Designing a nanobody against a deazaflavin-dependent oxidoreductase

The nanobody covers a patch of loops and helices on a deazaflavin-dependent oxidoreductase of the nitroreductase family, from Actinomycetes. This surface includes the target's N-terminal segment, a largely nonpolar loop running into a helix, and a loop rich in alanine and glycine.

Target sequence: MPVSWKERNAEIIADFRKNGGKISPGINAILAQVEVVLITMKGAKSGAQYVVPLTCFPLEEGDFFVVASAGGAPRTPSWYHNLKAHPDVLIERGIERYPAVATLVEDPTERAHLYAQTTRVRSEFADYERKAGRLIPVFIVRRKPERDAN

Starting nanobody: QVQLVESGGGLVQAGGSLRLSCAASGFTSGINIMGWYRQAPGKEREFVAAIITSNGKTYYADSVKGRFTISRDNAKNTVYLQMNSLKPEDTAVYYCAVERSKDGDSSDLERYWGQGTQVTVSS

Co-folded model of the target and the binder:
């Protein structure tokens, strides 16, 4: 019997939290190649919380973007709908934990420019749009402004 | 009907070599990661080596780096572990593992385990 993807995600999350945001190759060799973030998001319909490990594509000022590539699968991943419906999220990045807002990139030129940058992290991303037969959605994730409140 | 069949284990003297093989069959979608793990008596299963099928990148546990080489046959979903300069502390049951996406989606991987092959290194 295989270890299910849900159990595997739980192992990834535990490894992330134990190792300061890094993924051990023995847990997931693909994620070991890249910077990973955990995004806690609300289910689009259920309202339940989900923690989703995703590749982090750094931007200026500590911002980053994520892509709904699903490894080139023809269907958009279900977490796309969660972020679109509920853009206020909790981010774990390295040892930091902070609230943020995920914004879908609507401008096609900006989306294409951001997506093109993914190949610097892993060259496989160059083929994912062709394999998927769809444009890959991009979300920019920005930390919410710091406040005096606890 | 997923199957992982390990072979190549056995008894060898310290300093010797062995080559393990693992043939993966019954996978309808592609395999994303192939790897080797080991478990010595009284110890937890530990990572040995992995290879990413899309780009061929490899990883090794520090304890085997420079002595073990993971490789694969791209045509046959077969992964190998060449083990050189074997030491008594390499004695363990060696398990093949593969990971693949349930629906062709590489972001959500399942892991499949082989049944293991015994490697015994005598001093």
């Amino acid at each position: 019997m295989p270890v299910s993807w849900k159990e595997r995600n739980a192992e990834i999350i535990a490894d992330f939290r134990k190792n300061g945001g890094k993924i051990s190759p023995g847990i997931n060799a693909i994620l070991a190649q890249v910077e990973v973030v955990l995004i806690t998001m609300k289910g689009a319909k259920s309202g339940a919380q989900y923690v989703v490990p995703l590749t982090c594509f750094p931007l200026e000022e500590g911002d980053f973007f994520v892509v709904a590539s699903a490894g080139g699968a023809p269907r958009t991943p279900s977490w796309y709908h969660n972020l679109k419906a509920h853009p206020d999220v909790l981010i774990e990045r390295g040892i930091e934990r902070y609230p943020a807002v995920a914004t879908l990139v609507e401008d096609p030129t900006e989306r294409a420019h951001l997506y093109a940058q993914t190949t610097r992290v892993r060259s496989e991303f160059a083929d994912y749009e062709r394999k998927a037969g769809r444009l890959i959605p991009v979300f920019i994730v920005r930390r919410k402004p710091e406040r005096d409140a606890n | 009907q997923v199957q992982l069949v390990e072979s190549g284990g056995g008894l060898v003297q310290a300093g010797g070599s062995l080559r393990l093989s693992c043939a993966a069959s019954g996978f309808t979608s592609g395999i994303n990661i192939m790897g080797w793990y080991r478990q010595a008596p009284g110890k937890e299963r530990e990572f040995v080596a992995a290879i990413i099928t899309s780009n061929g990148k490899t990883y090794y546990a520090d304890s085997v780096k420079g002595r073990f080489t993971i490789s694969r046959d791209n045509a046959k979903n077969t992964v190998y572990l060449q083990m050189n300069s074997l030491k008594p502390e390499d004695t363990a049951v060696y398990y093949c593992a593969v990971e693949r996406s349930k629906d062709g989606d590489s972001s959500d991987l399942e892991r499949y385990w082989g049944q293991g092959t015994q490697v015994t290194v005598s001093s």

Residues are numbered sequentially along each chain, not by an antibody scheme. All structures and binding outcomes here come from computation rather than measurement. Each trial alters the parent, meaning the best design so far, and is compared with it.

Problem 1. What follows from changing aspartate 108 to asparagine and leucine 109 to methionine in the binder's CDR3?

Solution. The pair is expected to help, and both substitutions are carried forward. Asn108 rests against target Trp5 as the aspartate does, but without the charge. Leu109 only grazes several target residues, whereas the flexible Met109 settles against target Ile30. A better nonpolar fit is plausible, though neither substitution is tested alone.

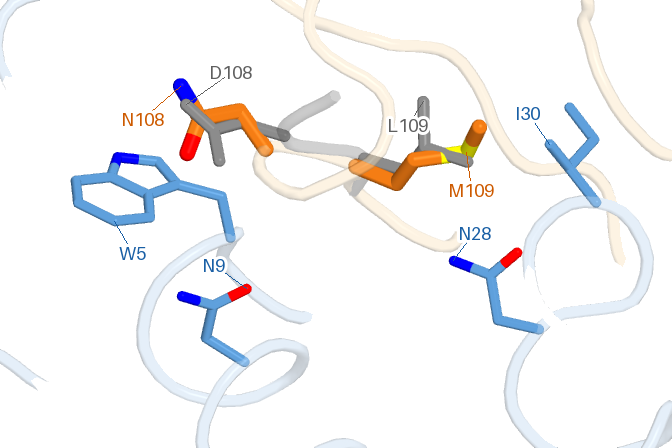
Aspartate 108 to asparagine and leucine 109 to methionine, with old side chains gray, new ones orange, and target Trp5, Asn9, Asn28 and Ile30 blue. Dashes in these pictures mark polar contacts in a single prediction; the text follows the consensus of the predictions, so the two can differ.

Problem 2. How does the binder respond to changing CDR3 tyrosine 112 to phenylalanine?

Solution. Predicted binding is about the same, so the parent stays. Either ring lies against target Pro2, which suggests that the hydroxyl adds little.

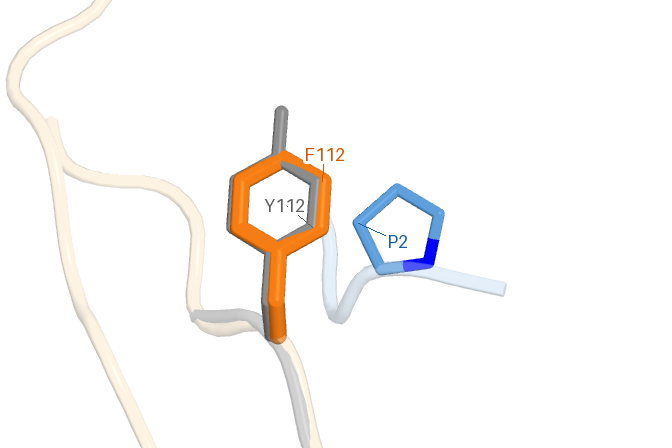
Tyrosine 112 to phenylalanine, beside target Pro2.

Problem 3. What comes of changing asparagine 32 to arginine in CDR1 and serine 107 to asparagine in CDR3?

Solution. This design is expected to be a stronger binder and becomes the parent. Where Asn32 hardly reaches target Ile30, the longer Arg32 leans on it and hydrogen-bonds to target Tyr128, despite nearing the like charge of target Arg122. Ser107 simply touches target Pro53, while Asn107 hydrogen-bonds to that residue's backbone and, through its own backbone, to target Asn9. The added bonds may explain the gain, but the credit cannot be divided.

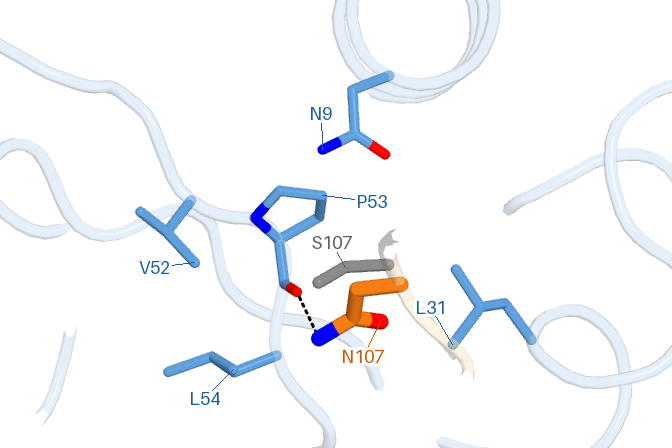
Serine 107 to asparagine, among target Asn9, Leu31, Pro53 and Leu54.

Problem 4. What if the binder's new asparagine 107 is changed to glycine?

Solution. Little difference is expected, and the parent keeps Asn107. Glycine loses the hydrogen bonds to target Asn9 and Pro53 and makes no lasting contact. Those bonds seem dispensable, hinting that binder Arg32 matters more in the previous trial.

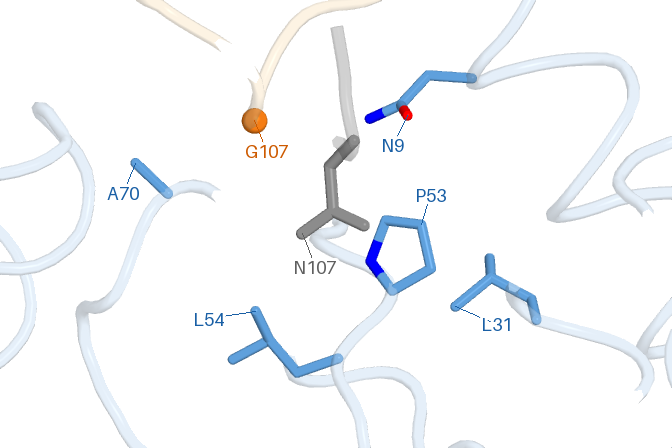
Asparagine 107 to glycine, near target Asn9, Pro53 and Ala70.

Problem 5. What is the effect of changing CDR3 aspartate 105 to glutamate?

Solution. The substitution is expected to be neutral and is not kept. Aspartate touches target Ala70; the longer glutamate also reaches target Pro77 and hydrogen-bonds to target Trp79 and the Ala70 backbone. Meanwhile binder Arg32 loses its bond to target Tyr128, which may offset these gains.

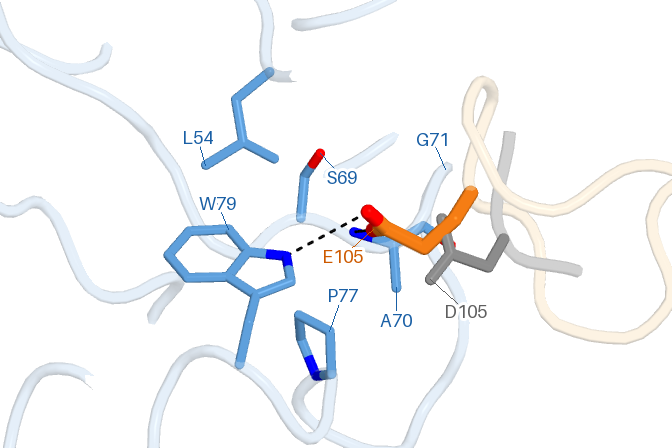
Aspartate 105 to glutamate, with target Ala70, Pro77 and Trp79.

Problem 6. How do glycine 104 to lysine and tyrosine 112 to asparagine, both in CDR3, fare together?

Solution. They are expected neither to help nor to hurt, leaving the parent in place. Gly104 skims target Ala70, Gly71 and Ala73, while Lys104 brings its positive charge near target Arg75. Asn112 retains the tyrosine's contact with target Pro2, so that contact apparently needs no ring.

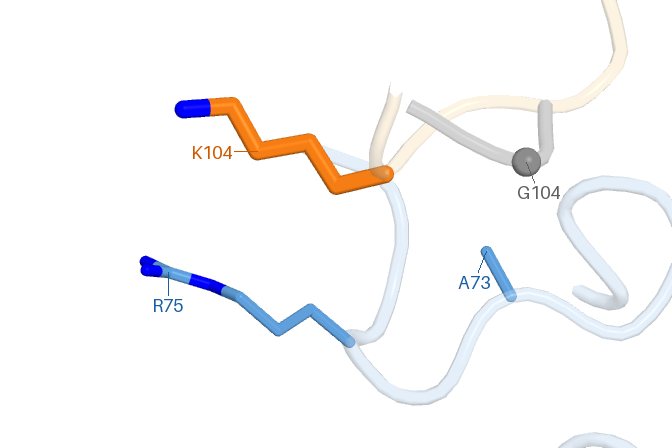
Glycine 104 to lysine, with the old binder laid onto the new pose, near target Ala73 and Arg75.

Problem 7. What happens on changing CDR3 arginine 111 to threonine?

Solution. A much weaker binder is expected, so Arg111 stays. Threonine preserves the backbone pairing with target Val3 and even replaces a like-charge encounter with target Arg8 by a hydrogen bond. However, arginine's bond to the backbone of target Gly26 disappears, and binder Tyr37 no longer sits snugly against that glycine. Arginine's reach probably secures this loop, which appears to outweigh any repulsion.

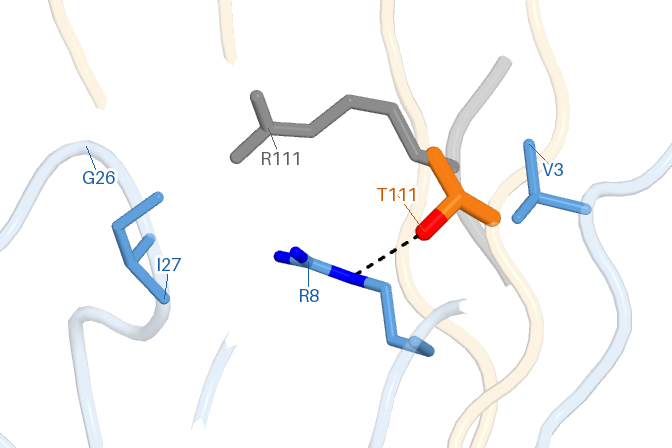
Arginine 111 to threonine, with target Val3, Arg8, Gly26 and Ile27.

Problem 8. What results from changing isoleucine 52 to tyrosine in CDR2 and glycine 104 to arginine in CDR3?

Solution. The pair is expected to hurt greatly and is discarded. In the parent, Ile52 nestles against target Ala29, Ile30 and Gln33, and Gly104 brushes the loop around target Gly71. The variant cannot be placed reliably on the target, so its contacts offer no explanation, and either substitution could be responsible.

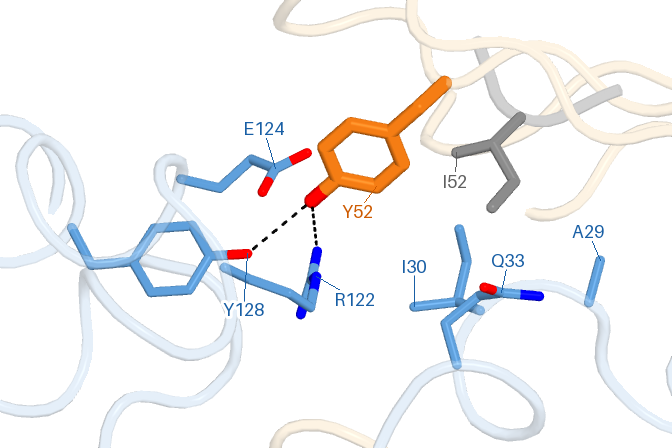
Isoleucine 52 to tyrosine, with target Ala29, Ile30, Gln33 and Glu124.

Problem 9. Does changing CDR3 glutamate 99 to aspartate make a difference?

Solution. Hardly any is predicted, and Glu99 remains. Both acids form a salt bridge with target Arg8, whose flexibility presumably accommodates the shorter partner.

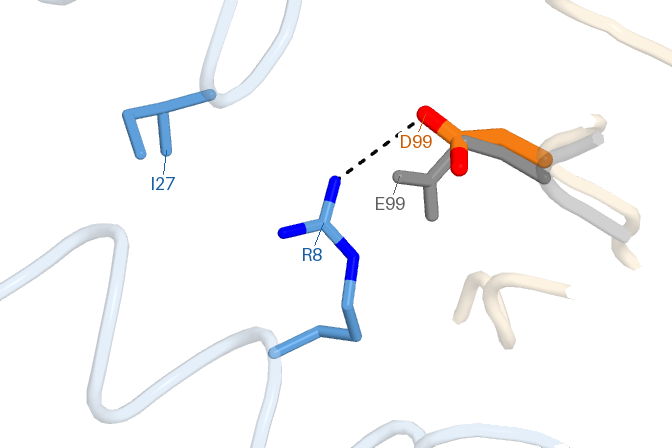
Glutamate 99 to aspartate, near target Arg8 and Ile27.

Problem 10. What does changing CDR3 arginine 100 to tryptophan do?

Solution. It is expected to help, and Trp100 joins the parent. Neither side chain holds a contact with the target, so direct interactions do not explain the gain. Elsewhere, binder Arg32 leaves target Ile30, Tyr128 and the like-charged Arg122 to hydrogen-bond with the backbone of target Gly71, and binder Asn55 fits against target Glu124. Tryptophan may act indirectly by reshaping the binding loops.

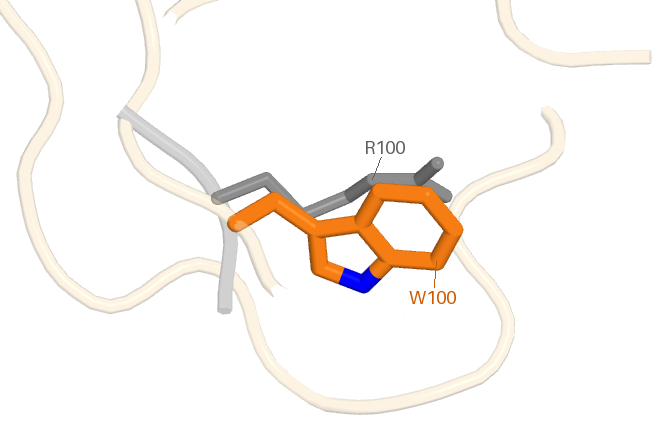
Arginine 100 to tryptophan, with no target residue close enough to be drawn.

Problem 11. How does the design fare on changing binder glycine 104 to phenylalanine?

Solution. It is expected to be a weaker binder, and glycine stays. Like glycine, the ring only skims the loop around target Ala70. Binder Arg32 slips from target Gly71 back toward Ile30 and Arg122, and binder Asn108 loses target Trp5. Since lysine is tolerated here in a paired trial, the cause may be the poorly buried ring rather than a strict need for glycine.

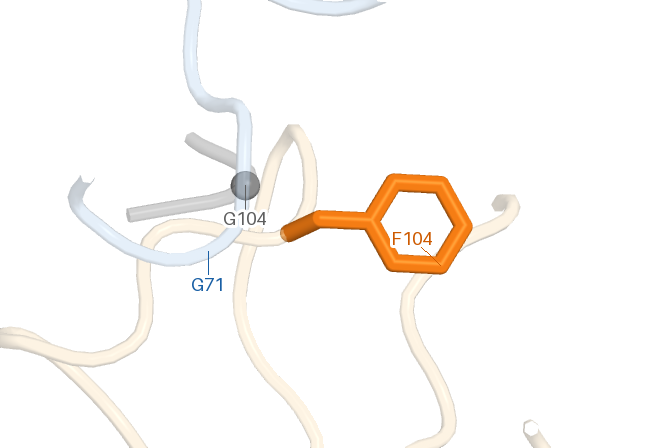
Glycine 104 to phenylalanine, beside target Gly71.

Problem 12. What does binder isoleucine 52 to tyrosine do on its own?

Solution. This substitution is expected to hurt severely and is dropped. Tyrosine still meets target Ile30 and Gln33, touches target Glu124 and hydrogen-bonds to target Arg122, but gives up target Ala29. The compact isoleucine probably fits this helix face in a way the new contacts cannot replace. Tyrosine alone could therefore account for trial 8, leaving the effect of binder Arg104 unknown.

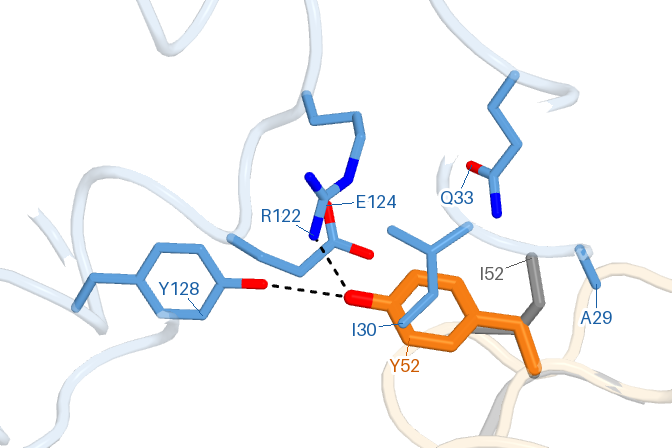
Isoleucine 52 to tyrosine, among target Ala29, Ile30, Gln33, Arg122 and Glu124.

Problem 13. What about glutamate 110 to leucine with tyrosine 112 to tryptophan, at the end of CDR3?

Solution. Weaker binding is expected, so neither is kept. Leu110 still touches target Ser4 and Trp5 and adds Pro2, but lacks glutamate's hydrogen bond to the Trp5 backbone. Trp112 lies on target Pro2 as tyrosine does. Binder Arg32 also loses target Gly71, and binder Asn108 loses Trp5. The missing glutamate bond is a plausible cause, although tryptophan's bulk cannot be excluded.

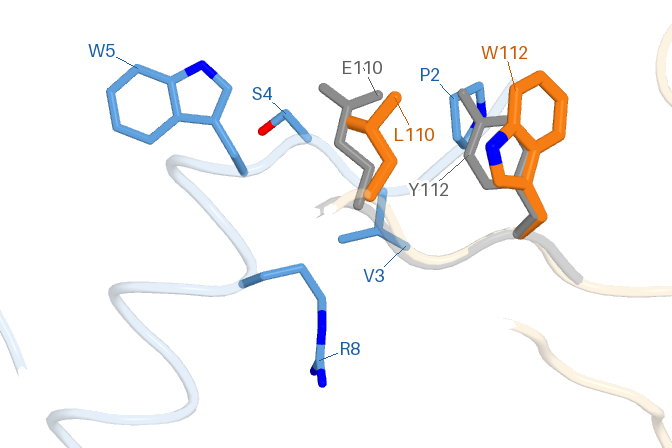
Glutamate 110 to leucine and tyrosine 112 to tryptophan, along target Pro2, Ser4 and Trp5.

Problem 14. What follows from changing binder glutamate 99 to phenylalanine?

Solution. The variant is expected to be a far weaker binder and is set aside. The ring touches target Arg8 but cannot form the salt bridge, and binder Arg32 and Ile33 lose target Gly71 and Asn28, respectively. New contacts elsewhere in CDR3 do not compensate. Because aspartate is tolerated, negative charge is probably what this position needs.

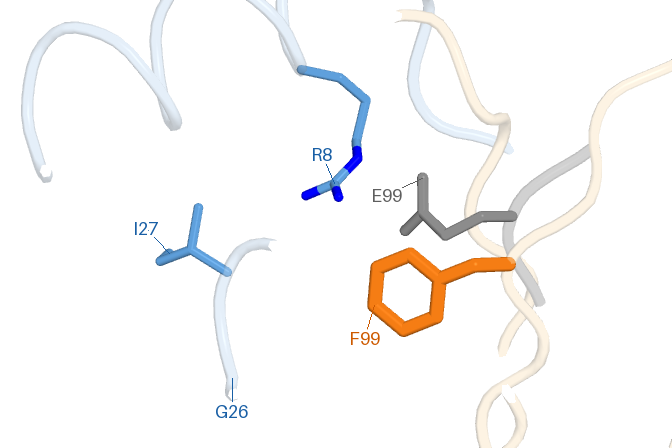
Glutamate 99 to phenylalanine, near target Arg8, Gly26 and Ile27.

Problem 15. What is the effect of changing CDR3 serine 106 to aspartate?

Solution. Predicted binding is essentially unchanged, and serine stays. Aspartate trades serine's hydrogen bond to target Gly71 for simple contact, while both pair backbone to backbone with target Ala70. That pairing needs no particular side chain, which may explain the tolerance.

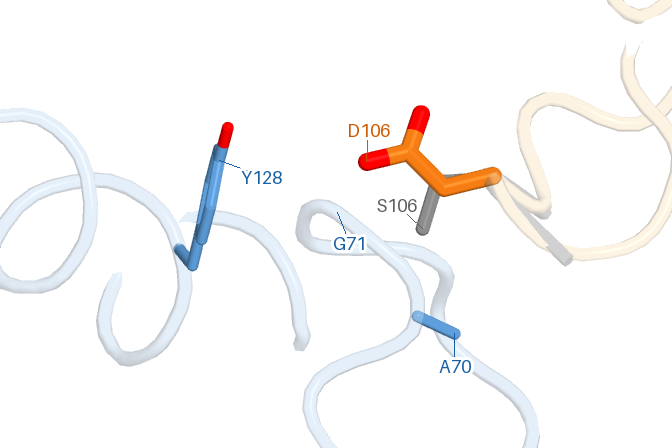
Serine 106 to aspartate, with target Ala70, Gly71 and Tyr128.

The best design overall comes from trial 10 and is expected to be a far stronger binder than the start, with a confidently modelled interface. It carries asparagine 32 to arginine, arginine 100 to tryptophan, serine 107 to asparagine, aspartate 108 to asparagine and leucine 109 to methionine.

Final nanobody: QVQLVESGGGLVQAGGSLRLSCAASGFTSGIRIMGWYRQAPGKEREFVAAIITSNGKTYYADSVKGRFTISRDNAKNTVYLQMNSLKPEDTAVYYCAVEWSKDGDSNNMERYWGQGTQVTVSS

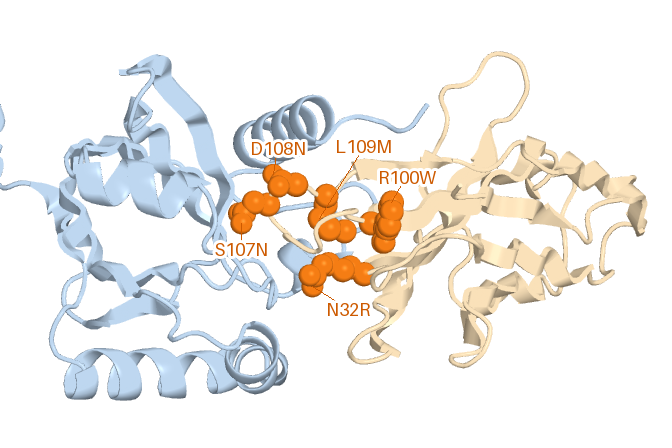
The whole final complex, with the target pale blue, the binder pale orange and side chains that differ from the start as orange spheres.

Against this target, the predictions favor an acid at binder position 99 facing target Arg8, a long arginine at 111 reaching the backbone of target Gly26, and a compact nonpolar residue at 52 against target Ala29 and Ile30. Binder Ile33, Tyr37, Phe47 and Tyr59 cover the same loop and helix, and binder Ser54 and Asn55 hydrogen-bond to target Glu124, though none of these is varied.

The predictions also favor binder Trp100, Arg32 with Asn107, Asn108 with Met109, and probably a hydrogen-bond acceptor at 110. Binder positions 105, 106, 107 and 112 allow some variation. The changes to avoid are tyrosine at 52, phenylalanine at 99 or 104, and a short side chain such as threonine at 111, even where they offer new contacts.